Minibinder mutations against putative pterin-4-alpha-carbinolamine dehydratase

The target was putative pterin-4-alpha-carbinolamine dehydratase.

Target sequence: MAELLDDDEIESQLPDEWGRDGDEITKTYEFDDYLKGIEFVTKVGEVAEEEFHHPEIIVGYKTVEVRLTSHEEGGITEKDIRLADLFDDER

Starting binder: DLIEAVREFIEGVVMSFLNDEPGRAKQFPNGMLLIVLRDKDGTANVTVVALRKEVSRKELEEVGEAARKALEENLKKHGLDLTVNVSTHPKSQ

Structure prediction before any mutation:
């Protein structure tokens, strides 16, 4: 059973360049071209499938924004932080 | 229902286009990933990716066609003049 992180825990555990938007954490990745972004989205999808925890993904022309929250818990948990680290590893 | 979920996702993506957001991706419970992105050449591209080996080419094609139909309908409904392209990608292993 995952527990909600408080504001201090979130601030201390957020990976580099990840930010917070209310009950979500988010990061925007930048790419040199369109196809590199699509490749990254596919890798994110594979990781999310393996971890059974799925982000919201917003796709721009050379950017991919990923947003994470734990819907059942109603906020940010250690699962969101873990997944954020795993997505950074795919970059 | 998967086809209904795809239609709802596509409706949301077109609303995103109206808000100057060029695309979205969504992962579905059956192990499909849909990526929808408009480009600068007046095209809206739908990419349907199988993330599991159990997703057949037939399922990919069915979802791709449902997505095309929903996207074309919603683009017309909102006055967006975009050409829709769809590609499907089975699991490579």
């Amino acid at each position: 059973m995952a527990e909600l992180l408080d504001d201090d825990e979130i601030e201390s555990q957020l990976p580099d360049e990840w930010g917070r938007d209310g009950d979500e954490i988010t990061k925007t990745y930048e790419f040199d071209d369109y196809l590199k972004g699509i490749e990254f989205v596919t890798k994110v999808g594979e990781v999310a499938e393996e971890e059974f925890h799925h982000p919201e993904i917003i796709v721009g022309y050379k950017t991919v924004e990923v947003r994470l929250t734990s819907h059942e818990e109603g906020g940010i948990t250690e699962k969101d932080i873990r997944l954020a680290d795993l997505f950074d590893d795919e970059r | 229902d998967l086809i209904e979920a795809v239609r709802e996702f596509i409706e949301g993506v077109v609303m995103s286009f109206l808000n100057d957001e060029p695309g979205r991706a969504k992962q579905f419970p059956n192990g499909m990933l849909l990526i929808v992105l408009r480009d600068k050449d007046g095209t809206a591209n739908v990419t349907v990716v199988a993330l599991r080996k159990e997703v057949s080419r037939k399922e990919l094609e069915e979802v791709g066609e449902a997505a095309r139909k929903a996207l074309e309908e919603n683009l017309k409904k909102h006055g967006l003049d975009l050409t829709v392209n769809v590609s499907t990608h089975p699991k490579s292993q």

Every structure and binding outcome here came from prediction, with nothing measured.

Round 1 made P22->M + G23->V in the binder and ranked far worse than the start. Loop residue P22 had rested on target G60 and Y61, and G23, in the first strand, had shared a backbone hydrogen bond with target V59. The variant could not be placed reliably. Valine may have crowded the strand pairing, though neither mutation was tested alone.

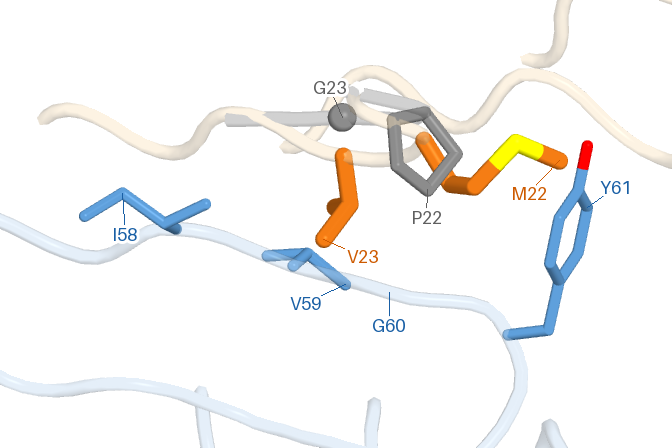
P22->M + G23->V overlaid on the earlier pose beside target I58, V59, G60 and Y61, with old side chains gray, new ones orange and target residues blue. Dashes in these pictures mark polar contacts in a single prediction; a bond that most other predictions lack is treated as absent in the text.

In round 2, G23->H + V49->Y was predicted to be harmful and left the binding mode uncertain. Rings replaced both the glycine paired with target V59 and a third-strand valine that grazed target T42. Either might have been too bulky.

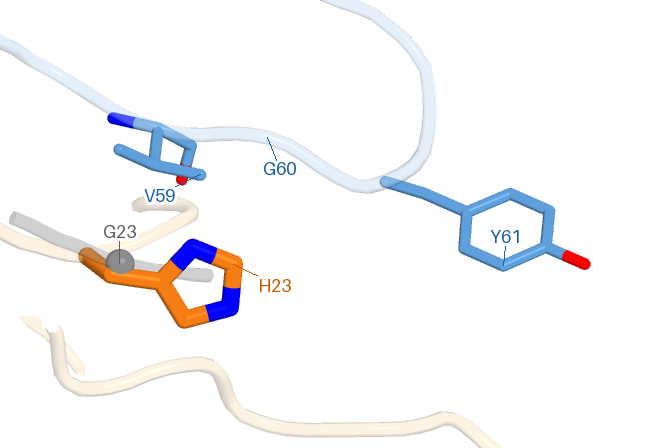
G23->H near target V59, G60 and Y61.

Round 3 tried I35->M, and predicted affinity fell. From the binder's second strand, I35 had leaned on target helix residues I38 and V41. Methionine gave no dependable pose, perhaps because a flexible chain fitted this patch less well than a branched one.

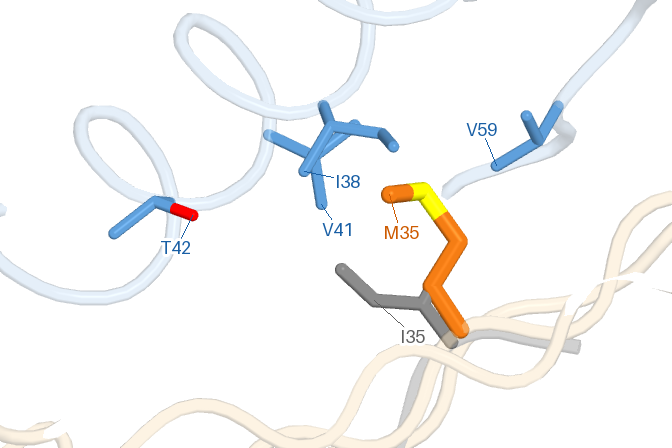
I35->M with target I38, V41, T42 and V59.

With L37->F in round 4, the modelled interface improved, and the variant became the current lead. This second-strand position kept target Y34 and V59 but lost G60, while binder P22 traded target G60 for I58. An aromatic ring plausibly filled the space beside the tyrosine better than leucine.

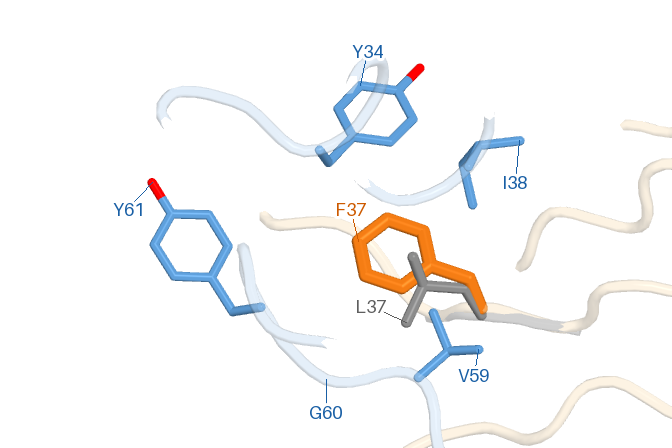
L37->F among target Y34, I38, V59, G60 and Y61.

Round 5, A25->F + K91->Y, was predicted to be strongly deleterious. First-strand A25 had lain against target I57 and hydrogen-bonded to its backbone, and loop residue K91 had formed a salt bridge with target E46. No credible complex emerged, which could reflect crowding at the paired strands, the lost charge, or both.

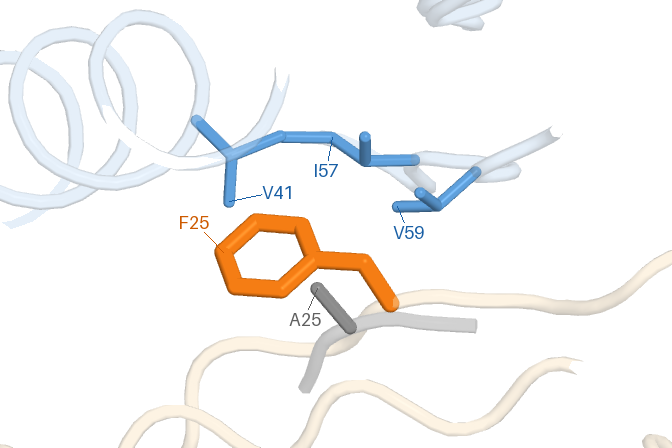
A25->F beside target V41, I57 and V59.

Predicted affinity fell sharply with V49->L in round 6. Both side chains only brushed target T42 from the binder's third strand, so the contacts did not explain the drop.

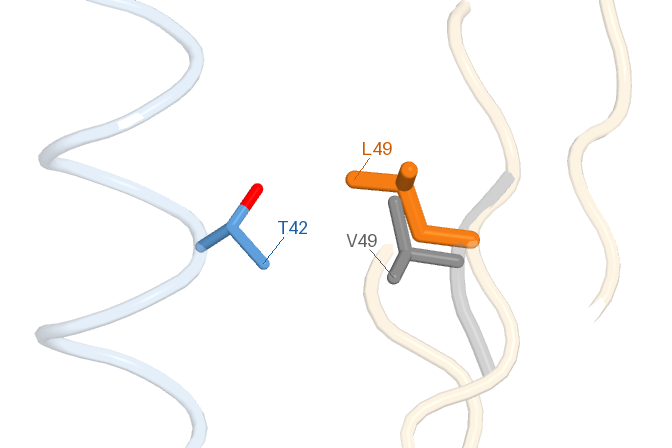
V49->L next to target T42.

Round 7 introduced L33->I and ranked worse than the current lead. The second-strand leucine had sat against target V41, whereas isoleucine hardly reached V41 or G45. Branching nearer the backbone probably loosened the fit against the helix, although contacts also shifted around target I58, G60 and Y61.

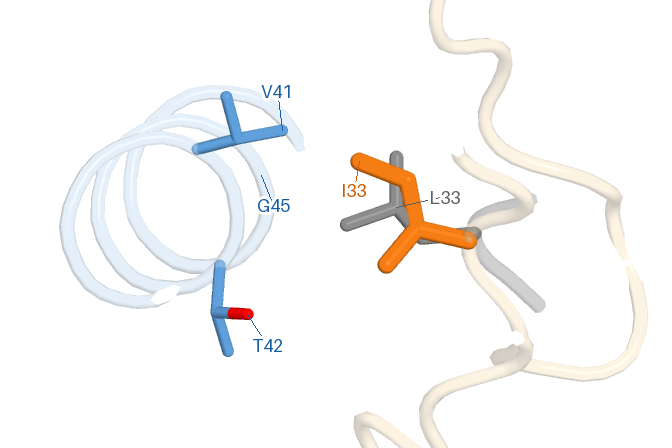
L33->I facing target V41, T42 and G45.

In round 8, A25->E + R52->Y was predicted to be very harmful, and the binder had no settled placement. The pair put a charge where alanine had met the nonpolar target I57, and removed a loop arginine's salt bridge with target E49. Either could have been costly.

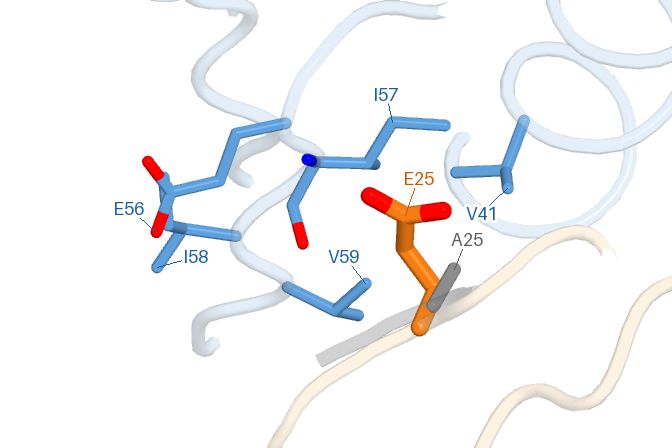
A25->E overlaid on the earlier pose, with target V41, E56, I57, I58 and V59.

Round 9 made Q27->I, and predicted affinity rose greatly, giving a new current lead. The first-strand glutamine had touched target G45 and H54 and hydrogen-bonded to the G45 backbone. Isoleucine kept both neighbours without that bond, suggesting that nonpolar cover suited the surface left open by the helix glycine. Binder F37 also gained target G60 and Y61, while contacts with target I58 were lost.

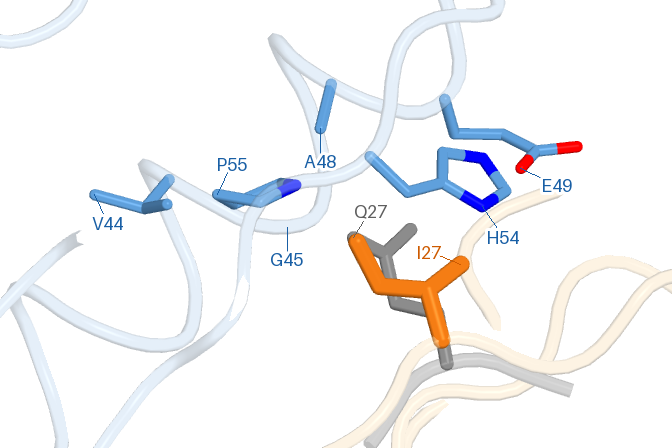
Q27->I among target V44, G45, A48, E49, H54 and P55.

After L51->F in round 10, the modelled interface deteriorated badly. This loop position still covered target G45, E46 and E49, but binder R52 no longer lay against E49. The larger ring may have displaced its neighbour.

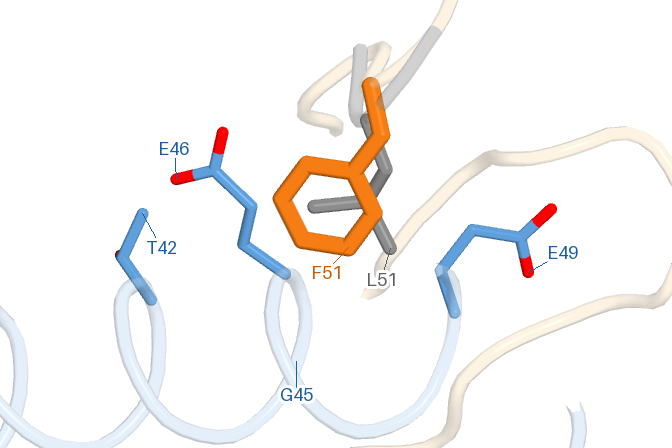
L51->F over target T42, G45, E46 and E49.

Round 11 combined R24->K + A25->K and ranked far worse, with no trustworthy pose. In the first strand, lysine kept the charge that R24 had offered target E56, but it also replaced the small alanine facing target I57. The latter seemed the likelier problem, though the two effects were not separated.

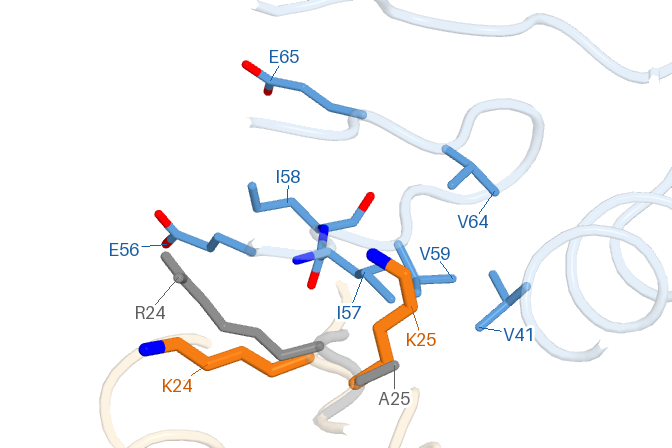
R24->K + A25->K overlaid on the earlier pose, near target V41, E56, I57, I58 and V59.

R24->L, in round 12, was predicted to be neutral and was not kept. The salt bridge with target E56 gave way to nonpolar contact with target I58. Either the new contact compensated or the bridge had contributed little.

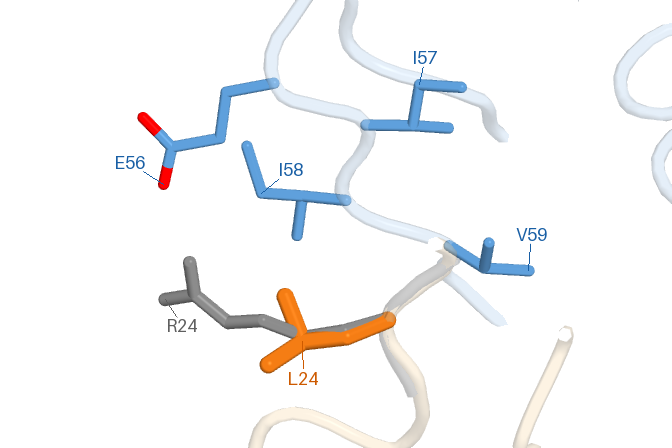
R24->L alongside target E56, I57, I58 and V59.

Round 13 paired I27->V + L33->F, and predicted affinity fell steeply. Valine retained target G45 and H54 and added E49, while phenylalanine spread from target V41 to T42, G45 and I57. Despite the wider contact, the ring may have been too large or the valine too short.

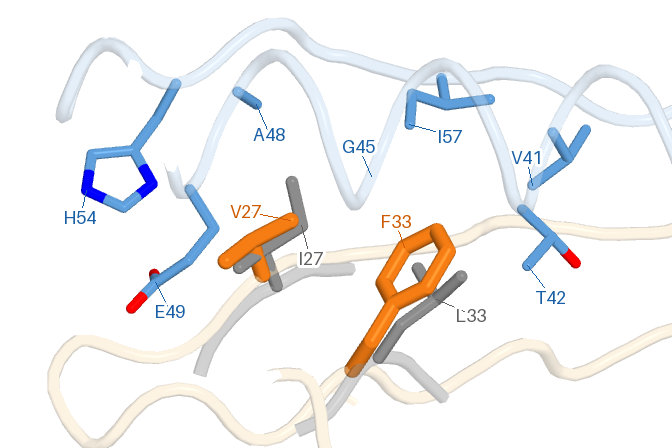
I27->V + L33->F with target V41, T42, G45, E49, H54 and I57.

In round 14, I27->R + R38->Y was predicted to be highly deleterious. Arginine formed a salt bridge with target E49 and kept H54 but left G45. On the second strand, R38 had skimmed target Y61, and tyrosine found no lasting partner. Uncovering G45 may have outweighed both the new bridge and another gained between binder K91 and target E46, but neither mutation was isolated.

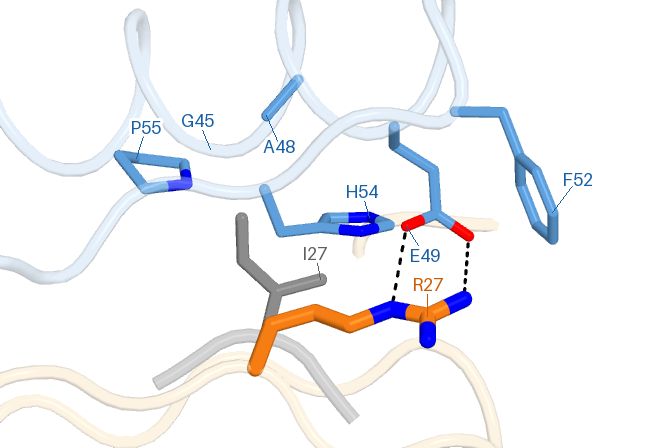
I27->R near target G45, A48, E49, F52, H54 and P55.

Round 15 tested I35->F, which ranked far worse. The ring held on to target I38 but lost V41. Together with the methionine result, this suggested that isoleucine's shape mattered here, beyond its being hydrophobic.

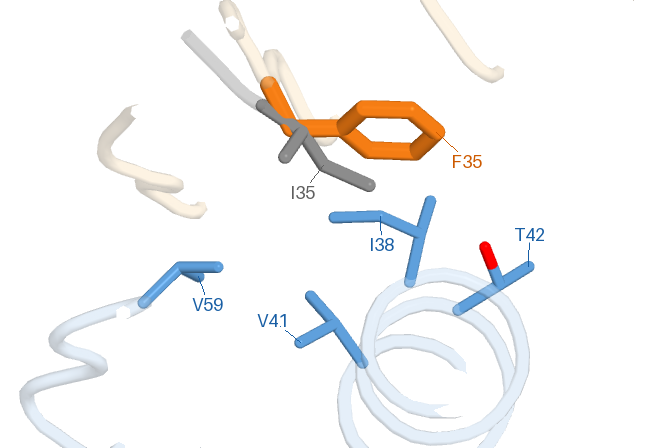
I35->F with target I38, V41, T42 and V59.

A25->S, in round 16, was predicted to be severely harmful. Adding only a hydroxyl to the side chain facing target I57 left no reliable binding mode. A tight, nonpolar site would explain this, and would fit the earlier pairs that placed phenylalanine, glutamate or lysine here.

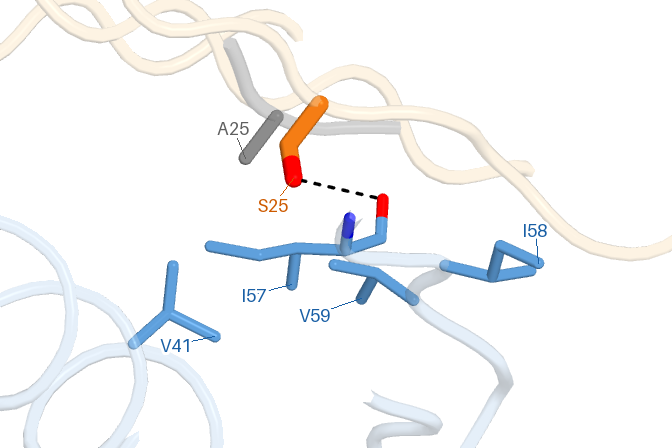
A25->S beside target V41, I57, I58 and V59.

Round 17 brought L33->Y, and the modelled interface deteriorated greatly. Tyrosine kept target V41, hydrogen-bonded to its backbone and reached T42, G45 and I57, but binder I35 lost target I38. As with phenylalanine, the ring may have wedged the binder's sheet away from the helix.

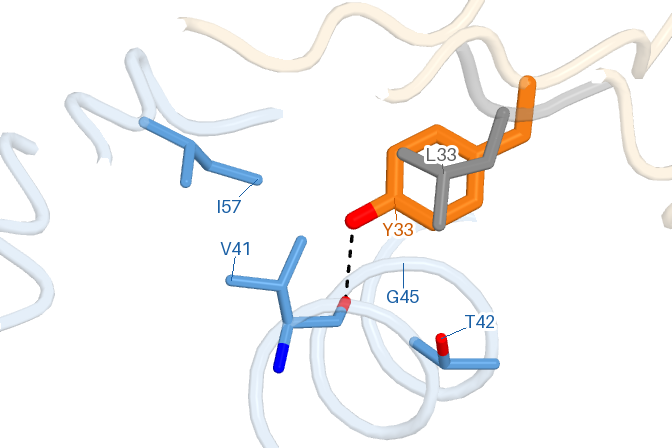
L33->Y facing target V41, T42, G45 and I57.

In round 18, E21->Q + K40->P was predicted to be beneficial and joined the current lead. Both lay in binder loops: position 21 had no stable target contact before or after, and proline touched target Y61 as lysine had. Binder F37 moved from target G60 and Y61 to I38, and binder P22 from target G60 to I58. A stiffer loop or less negative charge near an acidic target might have helped, but neither mutation could be credited alone.

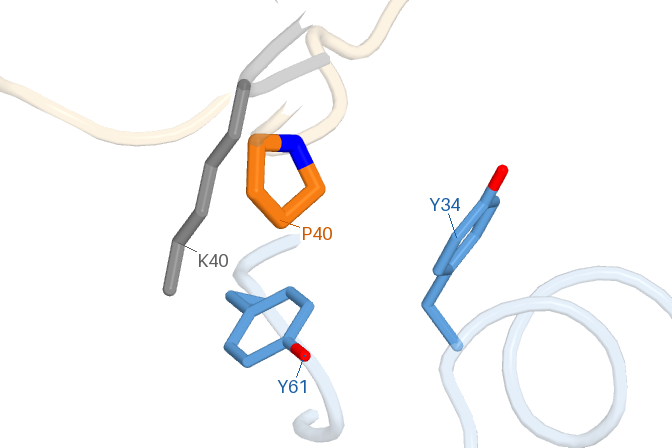
K40->P near target Y34 and Y61.

Round 19 made I10->V + E54->A, which was predicted to be harmless but brought no gain and was not kept. These binder positions, in the first helix and a loop respectively, made no persistent contact with the target in either form.

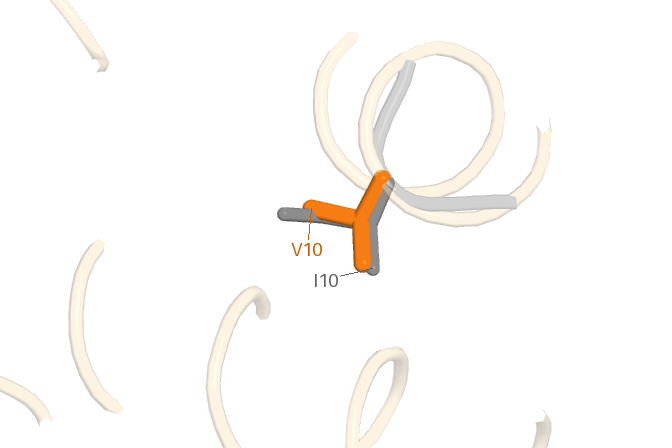
I10->V, with no target residue close enough to be drawn.

The best design came from round 18 and carried E21->Q + Q27->I + L37->F + K40->P. It ranked far better than the start, with a confidently predicted interface.

Final binder: DLIEAVREFIEGVVMSFLNDQPGRAKIFPNGMLLIVFRDPDGTANVTVVALRKEVSRKELEEVGEAARKALEENLKKHGLDLTVNVSTHPKSQ

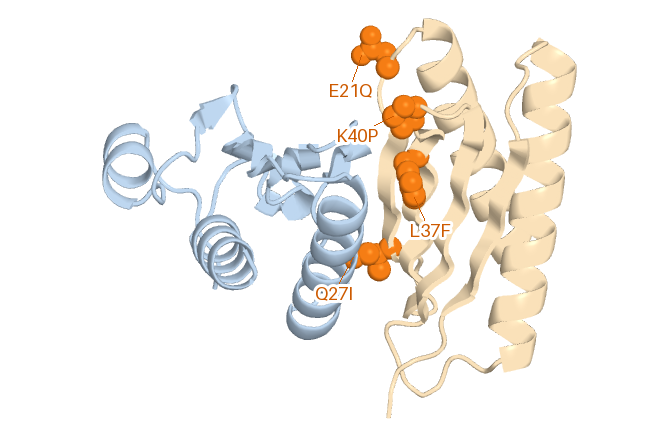
The final complex, with the target pale blue, the binder pale orange and side chains that differ from the start as orange spheres.

Overall, the predictions favored a binder strand paired through its backbone with target I57 and V59, using alanine at binder position 25 and glycine at 23. Beside it, they favored closely fitted nonpolar side chains along the target helix: binder I27 on target G45 and nearby H54, L33 on target V41, I35 on target I38 and V41, F37 on target Y34 and I38, and L51 over target G45, E46 and E49. At the edges, binder R52 formed a salt bridge with target E49, D39 hydrogen-bonded to target Y34, and P40 met target Y61. Binder position 24 accepted either arginine or leucine.

The predictions disfavored larger or polar residues at binder position 25, aromatic rings at 33, 35 and 51, and even modest swaps at 33, 35 and 49. Replacing binder G23 also fared poorly, though it was only tried in pairs. Extra contacts, hydrogen bonds and salt bridges did not reliably raise predicted affinity, and the clearest gain came from exchanging a polar side chain for a compact hydrophobic one over target G45.